A binder at this site must cover exposed nonpolar side chains, including a methionine and two phenylalanines, while accommodating the amides and charged groups around them. The surface is formed by helices and loops of a carboxymuconolactone decarboxylase-like domain-containing protein from Actinomycetes, and the binder was a nanobody.

Target sequence: MQARMTNPAYVLPGAMKGIGTLFQAIGEGGLRQDVAEIVGLRASQINGCGACVHGHTANLRKAGVSEERIAAVAAWRHAPFFSDAERAALKLTEAMTRLSDLSEESVPDALWDEVADHFDEKEISALILTVSVTNMFNRINTTIKEPAGTTWG

Starting nanobody: QVQLVETGGGLVQPGGSLRLSCTASGFDFSNYFMNWVRQAPGKGLEWLSGIEGDTGEAYYADSVKGRFTISRDNAKNTLYLQMNSLQPDDTAVYFCARGQYYIVAGYLAYWGQGTQVTVSS

This is the structural model for those sequences.
Amino acid sequence: MQARMTNPAYVLPGAMKGIGTLFQAIGEGGLRQDVAEIVGLRASQINGCGACVHGHTANLRKAGVSEERIAAVAAWRHAPFFSDAERAALKLTEAMTRLSDLSEESVPDALWDEVADHFDEKEISALILTVSVTNMFNRINTTIKEPAGTTWG
Amino acid sequence: QVQLVETGGGLVQPGGSLRLSCTASGFDFSNYFMNWVRQAPGKGLEWLSGIEGDTGEAYYADSVKGRFTISRDNAKNTLYLQMNSLQPDDTAVYFCARGQYYIVAGYLAYWGQGTQVTVSS
């Protein structure tokens, strides 16, 4: 199994440079690494990106997150392993990832208020950008058929 | 602040060898998968090789497998690329690069300035 093309960020080096700058900015937001990986995993599960699910799972293991918690991310609503802050981040992630599936406001004021109760302005900025960038990678990787388990570095 | 500094590039004849080094600072080097990537003139980026921080397991693109060897010395915060049997189409700027821990692997957030490798008679 192999990708149908070289990743666009390698074909167009300006794309890789822009991605790098964006990630450095996200890192300045102070969002906990495990929260960033949890929301990355959830978005990737919804979008069906096997390469992204594999990568975020590996990163969660490196961060010391238990297999029980990793396995439960897909069904977090009925798992007692997540804090109120993590639940708020997961709710936001699902809303942001399913934009086209919603007939009303995608991120209602109540959801915004819940997120704002747990995260400050810099953390929310990092959270929104993390979910947005993950969705971008999900689209790239699924479009080029990037296999799960490929080592990118 | 994350810094990556490549050295060891230069001019070499076809069939020759070079060893590149990358000195890392500003992060816990041993915790990160590290990469070599090159860019030939007028071309896109080509991922060459990567190595895990904890296990030392190494990975190679087909184009360099058998000719290049990646290694690391975690005590010295240094990444290496031994390049053998160099050919003119290996001519490129060679970059040391690190991904971001909490971001999907394969997208490289931190890069060195690069070191030029030129293979010509």
């Amino acid at each position: 199994m192999q990708a149908r093309m070289t990743n666009p960020a390698y074909v167009l080096p300006g794309a890789m440079k822009g991605i790098g700058t964006l990630f450095q900015a996200i890192g300045e937001g102070g969002l906990r690494q495990d929260v960033a990986e949890i929301v990355g995993l959830r978005a990737s599960q919804i979008n069906g990106c096997g390469a992204c699910v594999h990568g975020h799972t590996a990163n969660l293991r490196k961060a010391g997150v238990s297999e029980e918690r990793i396995a439960a991310v897909a069904a977090w609503r009925h798992a007692p392993f997540f804090s109120d802050a993590e639940r708020a981040a997961l709710k936001l992630t699902e809303a942001m990832t399913r934009l086209s599936d919603l007939s009303e406001e995608s991120v209602p004021d109540a959801l915004w208020d819940e997120v704002a109760d747990h995260f400050d302005e810099k953390e929310i900025s990092a959270l929104i950008l993390t979910v947005s960038v993950t969705n971008m990678f999900n689209r790239i990787n699924t479009t080029i058929k990037e296999p799960a388990g490929t080592t990118w570095g | 602040q994350v810094q990556l500094v490549e050295t060891g590039g230069g001019l070499v004849q076809p069939g020759g060898s070079l060893r590149l080094s990358c000195t890392a600072s500003g992060f816990d080097f041993s915790n990160y998968f590290m990469n070599w990537v090159r860019q030939a003139p007028g071309k896109g980026l080509e991922w060459l090789s990567g190595i895990e921080g904890d296990t030392g397991e190494a990975y190679y693109a087909d184009s360099v497998k058998g000719r290049f060897t990646i290694s690391r010395d975690n005590a010295k915060n240094t990444l290496y690329l031994q390049m053998n049997s160099l050919q003119p189409d290996d001519t490129a700027v060679y970059f040391c690069a690190r991904g971001q821990y909490y971001i999907v692997a394969g997208y490289l957030a931190y890069w060195g300035q690069g070191t030029q490798v030129t293979v010509s008679s």

All structures were modelled, and each effect on binding was judged computationally from the predicted interface rather than measured. Residues are numbered sequentially along each chain. Each mutant was built on and compared with the working design, the best variant up to that point.

Ala109Ser added a hydroxyl to a CDR3 alanine that lay against target Phe23 and hydrogen-bonded through its backbone to target Gln24. Predicted binding was much weaker. The mutant had no reliable pose, but a polar group may be poorly tolerated beside the phenyl ring.

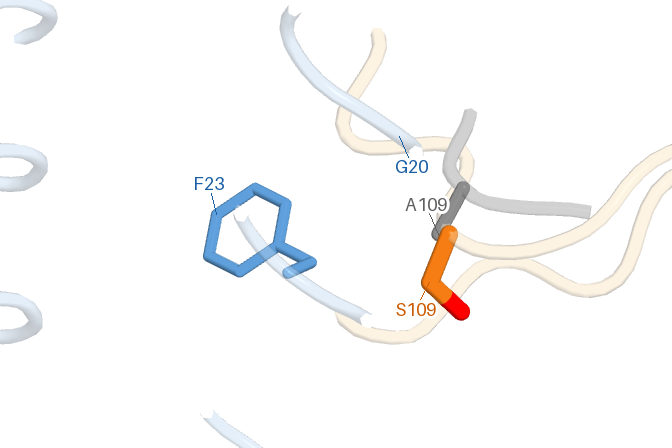
Ala109Ser, with the old side chain in gray, the new one in orange, and target Gly20 and Phe23 in blue. The close-ups each come from a single predicted structure, whose polar contacts are dashed; the text goes by what most predictions agree on, which may be fewer bonds.

Tyr101Phe removed the hydroxyl from a CDR3 tyrosine that contacted target Gln33, Lys62 and Ala63 and hydrogen-bonded to the backbone of Asn59 and Ala63. Computed binding went down sharply. The nanobody could not be placed with confidence, suggesting that the hydroxyl's bonds had helped anchor the starting pose.

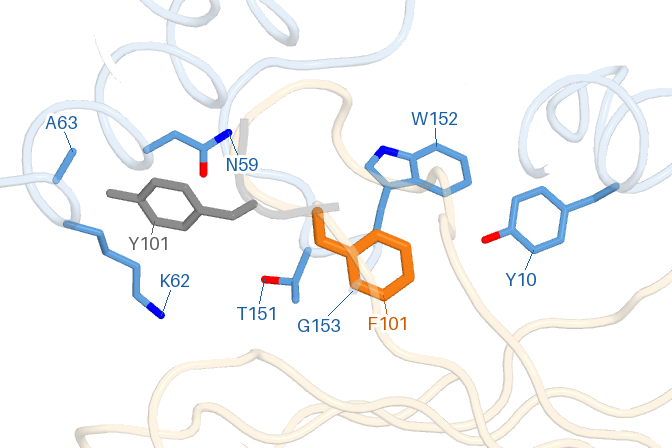
Tyr101Phe laid onto the earlier pose, with target residues including Asn59, Lys62 and Ala63.

Leu108Trp enlarged a CDR3 residue that rested on target Met16. The substitution was expected to reduce affinity greatly. No dependable pose emerged; the rigid indole was probably too bulky for the space beside the methionine.

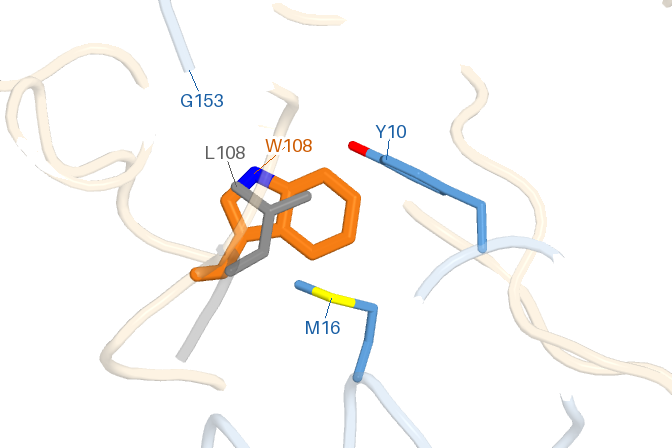
Leu108Trp with target Tyr10, Met16 and Gly153.

Tyr110Gly deleted a CDR3 ring that lay against target Gln24. This was predicted to impair binding severely, and the starting nanobody remained the working design. The mutant's placement was uncertain, but glycine would both remove packing surface and loosen the backbone.

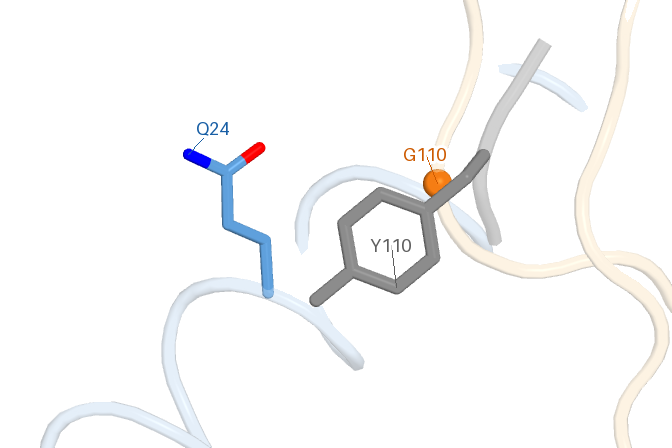
Tyr110Gly with target Gln24.

Ile103Tyr put a phenol in place of a CDR3 side chain that touched target Phe23 and Phe137. Predicted binding was much stronger, and the mutant became the working design. The pose shifted, with Tyr103 lying on target Gly55, Ala58 and Asn59 and taking over from binder Tyr101 a backbone hydrogen bond to Asn59. Tyr101 also lost its bond to target Ala63, while target Lys62 gained a salt bridge with binder Asp54 and contact with binder Tyr102. The small glycine and alanine probably left a shallow helical face that suited a flat ring.

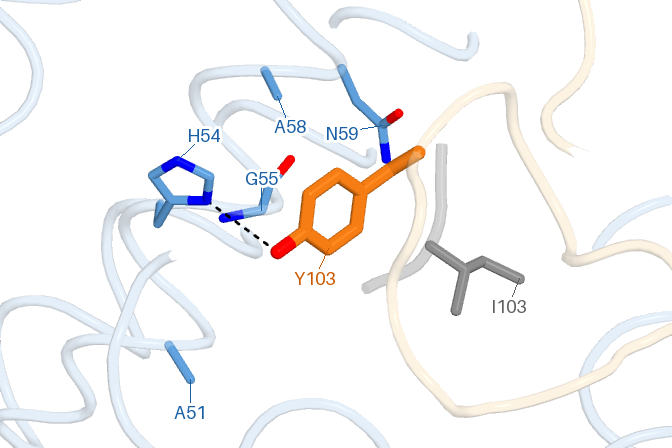
Ile103Tyr, with the old binder laid onto the new pose, beside target His54, Gly55, Ala58 and Asn59.

Tyr110Ser replaced the ring on target Gln24 with a short, hydroxyl-bearing side chain. Computed binding fell steeply. Ser110 made no consistent target contact, and the salt bridge from binder Asp54 was lost. A hydroxyl alone apparently could not stand in for the ring.

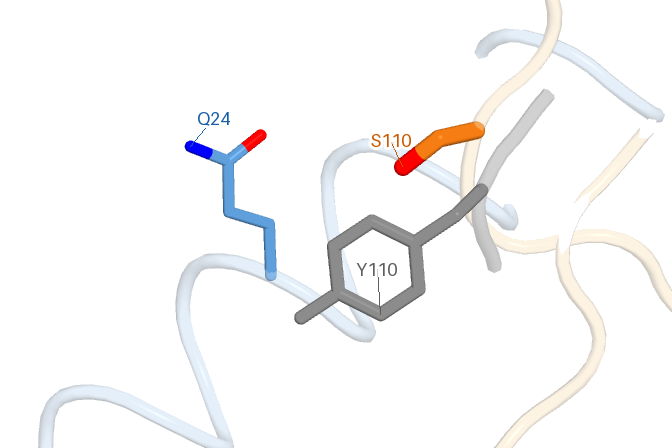
Tyr110Ser with target Gln24.

Tyr103Leu exchanged the ring on target Gly55, Ala58 and Asn59 for a branched aliphatic group. Predicted binding was weaker, so tyrosine was retained. The pose shifted again, and Leu103 met target Phe23 and Phe137, as isoleucine had. It kept the backbone bond to target Asn59, but the salt bridge to Lys62 disappeared. Aliphatic residues here seemed to seek the phenylalanines, giving a less favorable overall arrangement.

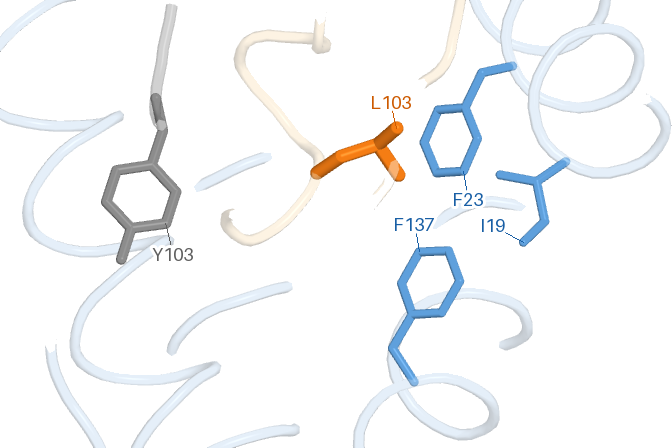
Tyr103Leu, with the old binder laid onto the new pose, beside target Ile19, Phe23 and Phe137.

Ala105Ser added a hydroxyl to a CDR3 residue that only grazed target Trp152. It was expected to enhance affinity and was carried forward. Ser105 lightly brushed target Ala51 and Gly55. Elsewhere, binder Asn31 reached target Lys62 and binder Phe33 met target Trp152, while binder Trp47 left target Tyr10. The serine's own contacts did not explain the gain, which may have come from an adjustment of the loop.

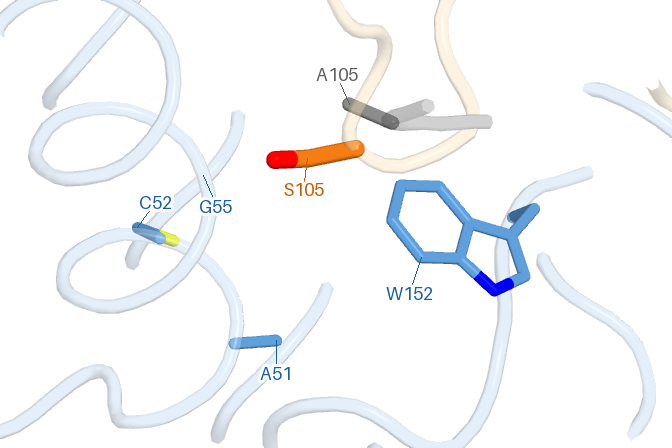
Ala105Ser with target Ala51, Cys52, Gly55 and Trp152.

Tyr102Ala truncated a CDR3 residue that lay against target Lys62 and Ala63 and bonded through its backbone to Asn59. Computed binding dropped markedly. Ala102 kept only the Lys62 contact, although binder Tyr107 now touched target Ala9. Since alanine has the same backbone groups, the ring had probably helped position them for the hydrogen bond.

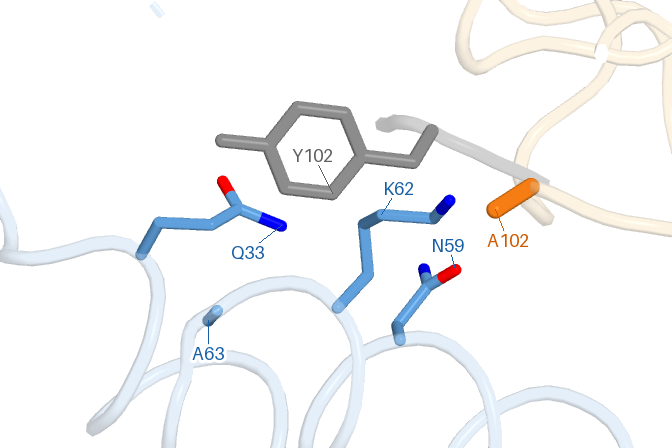
Tyr102Ala with target Gln33, Asn59, Lys62 and Ala63.

Tyr110Leu offered target Gln24 a sizeable aliphatic side chain in place of the ring. Predicted binding was far weaker. Leu110 scarcely reached the glutamine, and binder Ala109 lost its backbone bond to it. Taken with the glycine and serine mutants, this suggested a need for a broad aromatic face that hydrophobicity alone did not meet.

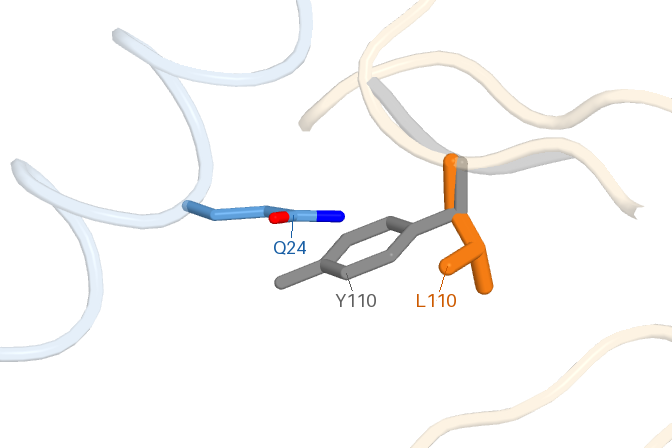
Tyr110Leu with target Gln24.

Val104Pro constrained the CDR3 backbone at a residue that contacted target Trp152. The substitution was predicted to improve binding and joined the working design. Pro104 only skimmed target Thr150, Thr151 and Trp152. Binder Asn31 gained a backbone hydrogen bond to target Lys62, whereas binder Gln100 lost one to the backbone of target Phe23. With so little direct contact, proline may have acted by holding the loop in a suitable shape.

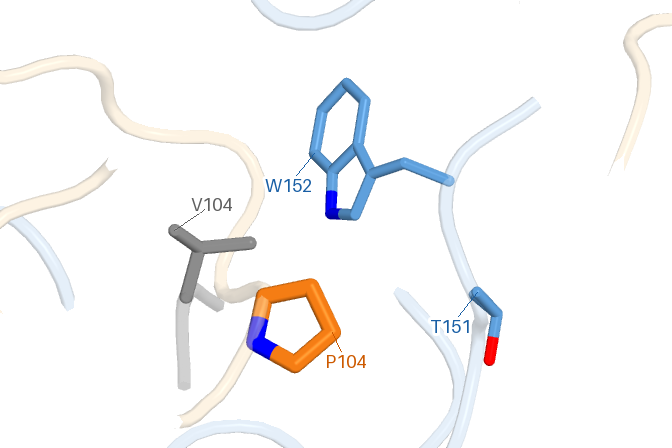
Val104Pro with target Thr151 and Trp152.

Tyr101Asn placed a short amide where the ring, in the shifted pose, spanned target Gln33, Glu37 and Asn59. A large reduction in affinity was expected. Asn101 made only a backbone hydrogen bond to target Gln33, and target Lys62 lost its bond to binder Asn31 and its packing with binder Tyr102. The ring likely supported these neighboring interactions as well as its own.

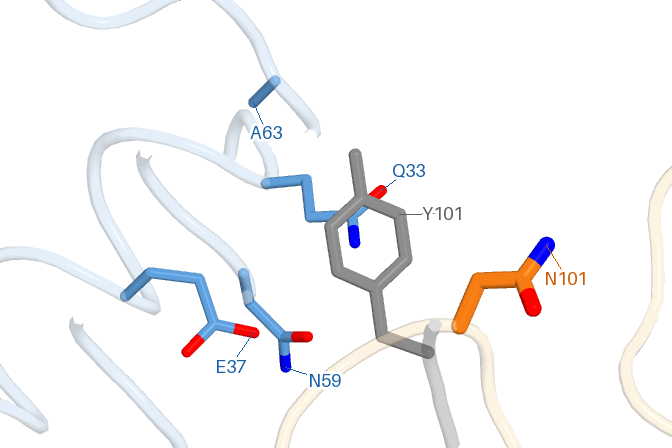
Tyr101Asn with target Gln33, Glu37, Asn59 and Ala63.

Tyr107Ser shortened a CDR3 residue that nestled against target Ile19, Phe23 and Phe137 and hydrogen-bonded to Asn7 and Asn141. Computed binding went down greatly, and no pose could be assigned with confidence. Serine presumably could neither fill the nonpolar space nor carry its hydroxyl as far as the asparagines.

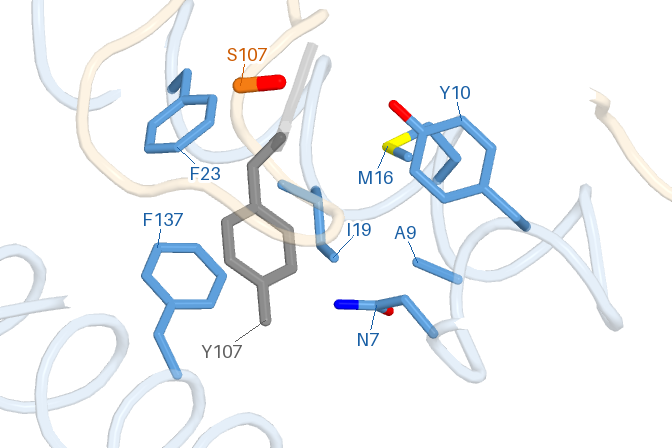
Tyr107Ser laid onto the earlier pose, with target residues including Asn7, Ile19, Phe23 and Phe137.

Gly106Val added a branched side chain to a CDR3 residue whose backbone hydrogen-bonded to target Tyr10. This was predicted to impair binding. Val106 kept the bond and added packing against Tyr10, but contacts rearranged elsewhere: binder Tyr101 left target Glu37 and Asn59, and binder Tyr103 engaged Glu37. Accommodating valine may have displaced the loop at a cost greater than the new contacts repaid.

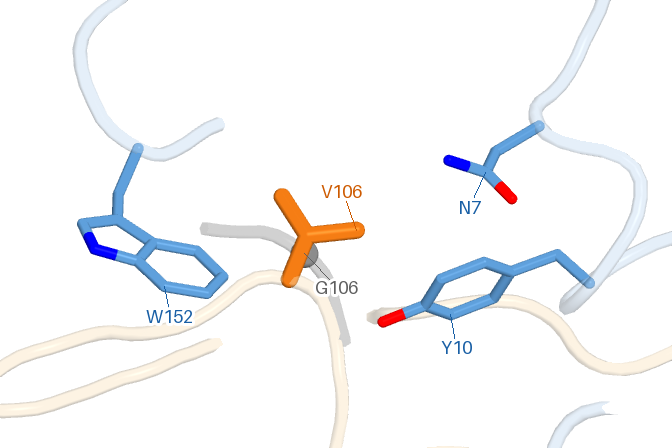
Gly106Val with target Asn7, Tyr10 and Trp152.

Tyr101Gly removed the side chain lying across target Gln33, Glu37 and Asn59. Predicted binding was weaker, though the loss was smaller than with asparagine. Gly101 made only marginal contact with Asn59, and binder Trp111 no longer reached target Lys17. Lost ring packing was again the likely cause; glycine may have cost less because the interactions with target Lys62 survived.

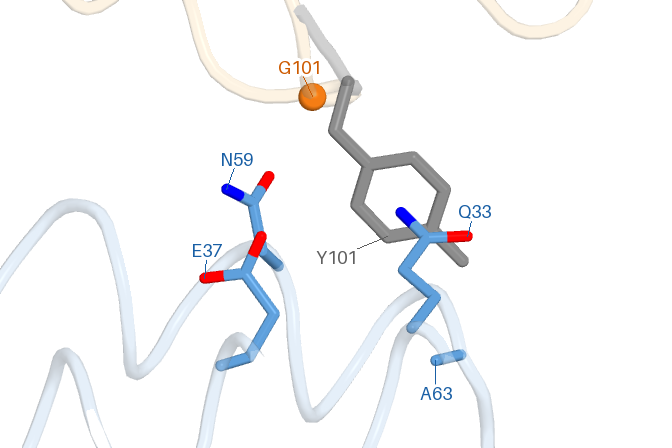
Tyr101Gly with target Gln33, Glu37, Asn59 and Ala63.

The best design in the series was Ile103Tyr/Val104Pro/Ala105Ser, with much stronger predicted binding than the start and a confidently modelled interface.

Its sequence: QVQLVETGGGLVQPGGSLRLSCTASGFDFSNYFMNWVRQAPGKGLEWLSGIEGDTGEAYYADSVKGRFTISRDNAKNTLYLQMNSLQPDDTAVYFCARGQYYYPSGYLAYWGQGTQVTVSS

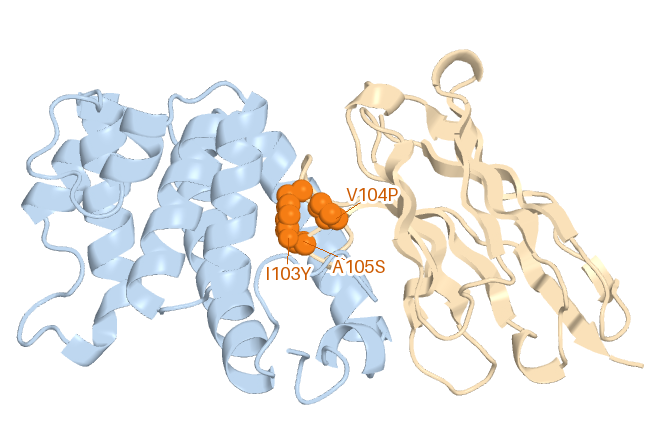
The whole final complex, with the target in pale blue, the binder in pale orange and the Ile103Tyr/Val104Pro/Ala105Ser side chains as orange spheres.

Overall, the predictions favored an interface carried by CDR3 tyrosines. Binder Tyr107 matched the site's mixed chemistry, setting its ring against target Ile19, Phe23 and Phe137 while bonding to Asn7 and Asn141. Binder Tyr101, Tyr102 and Tyr103 gathered around target Asn59, and binder Tyr110 covered target Gln24. Framework Leu45, Trp47 and Trp111 contacted target Tyr10, Trp152 and Met16, respectively, but were not varied.

Between the tyrosines, the predictions favored proline at binder position 104, serine at 105 and glycine at 106, probably for loop shape, with leucine at 108 against target Met16 and alanine at 109 against target Phe23. They disfavored replacing the tyrosines with small or aliphatic residues, adding bulk at 106 and, as tested in the starting pose, enlarging 108, adding a hydroxyl at 109 or removing the one at 101.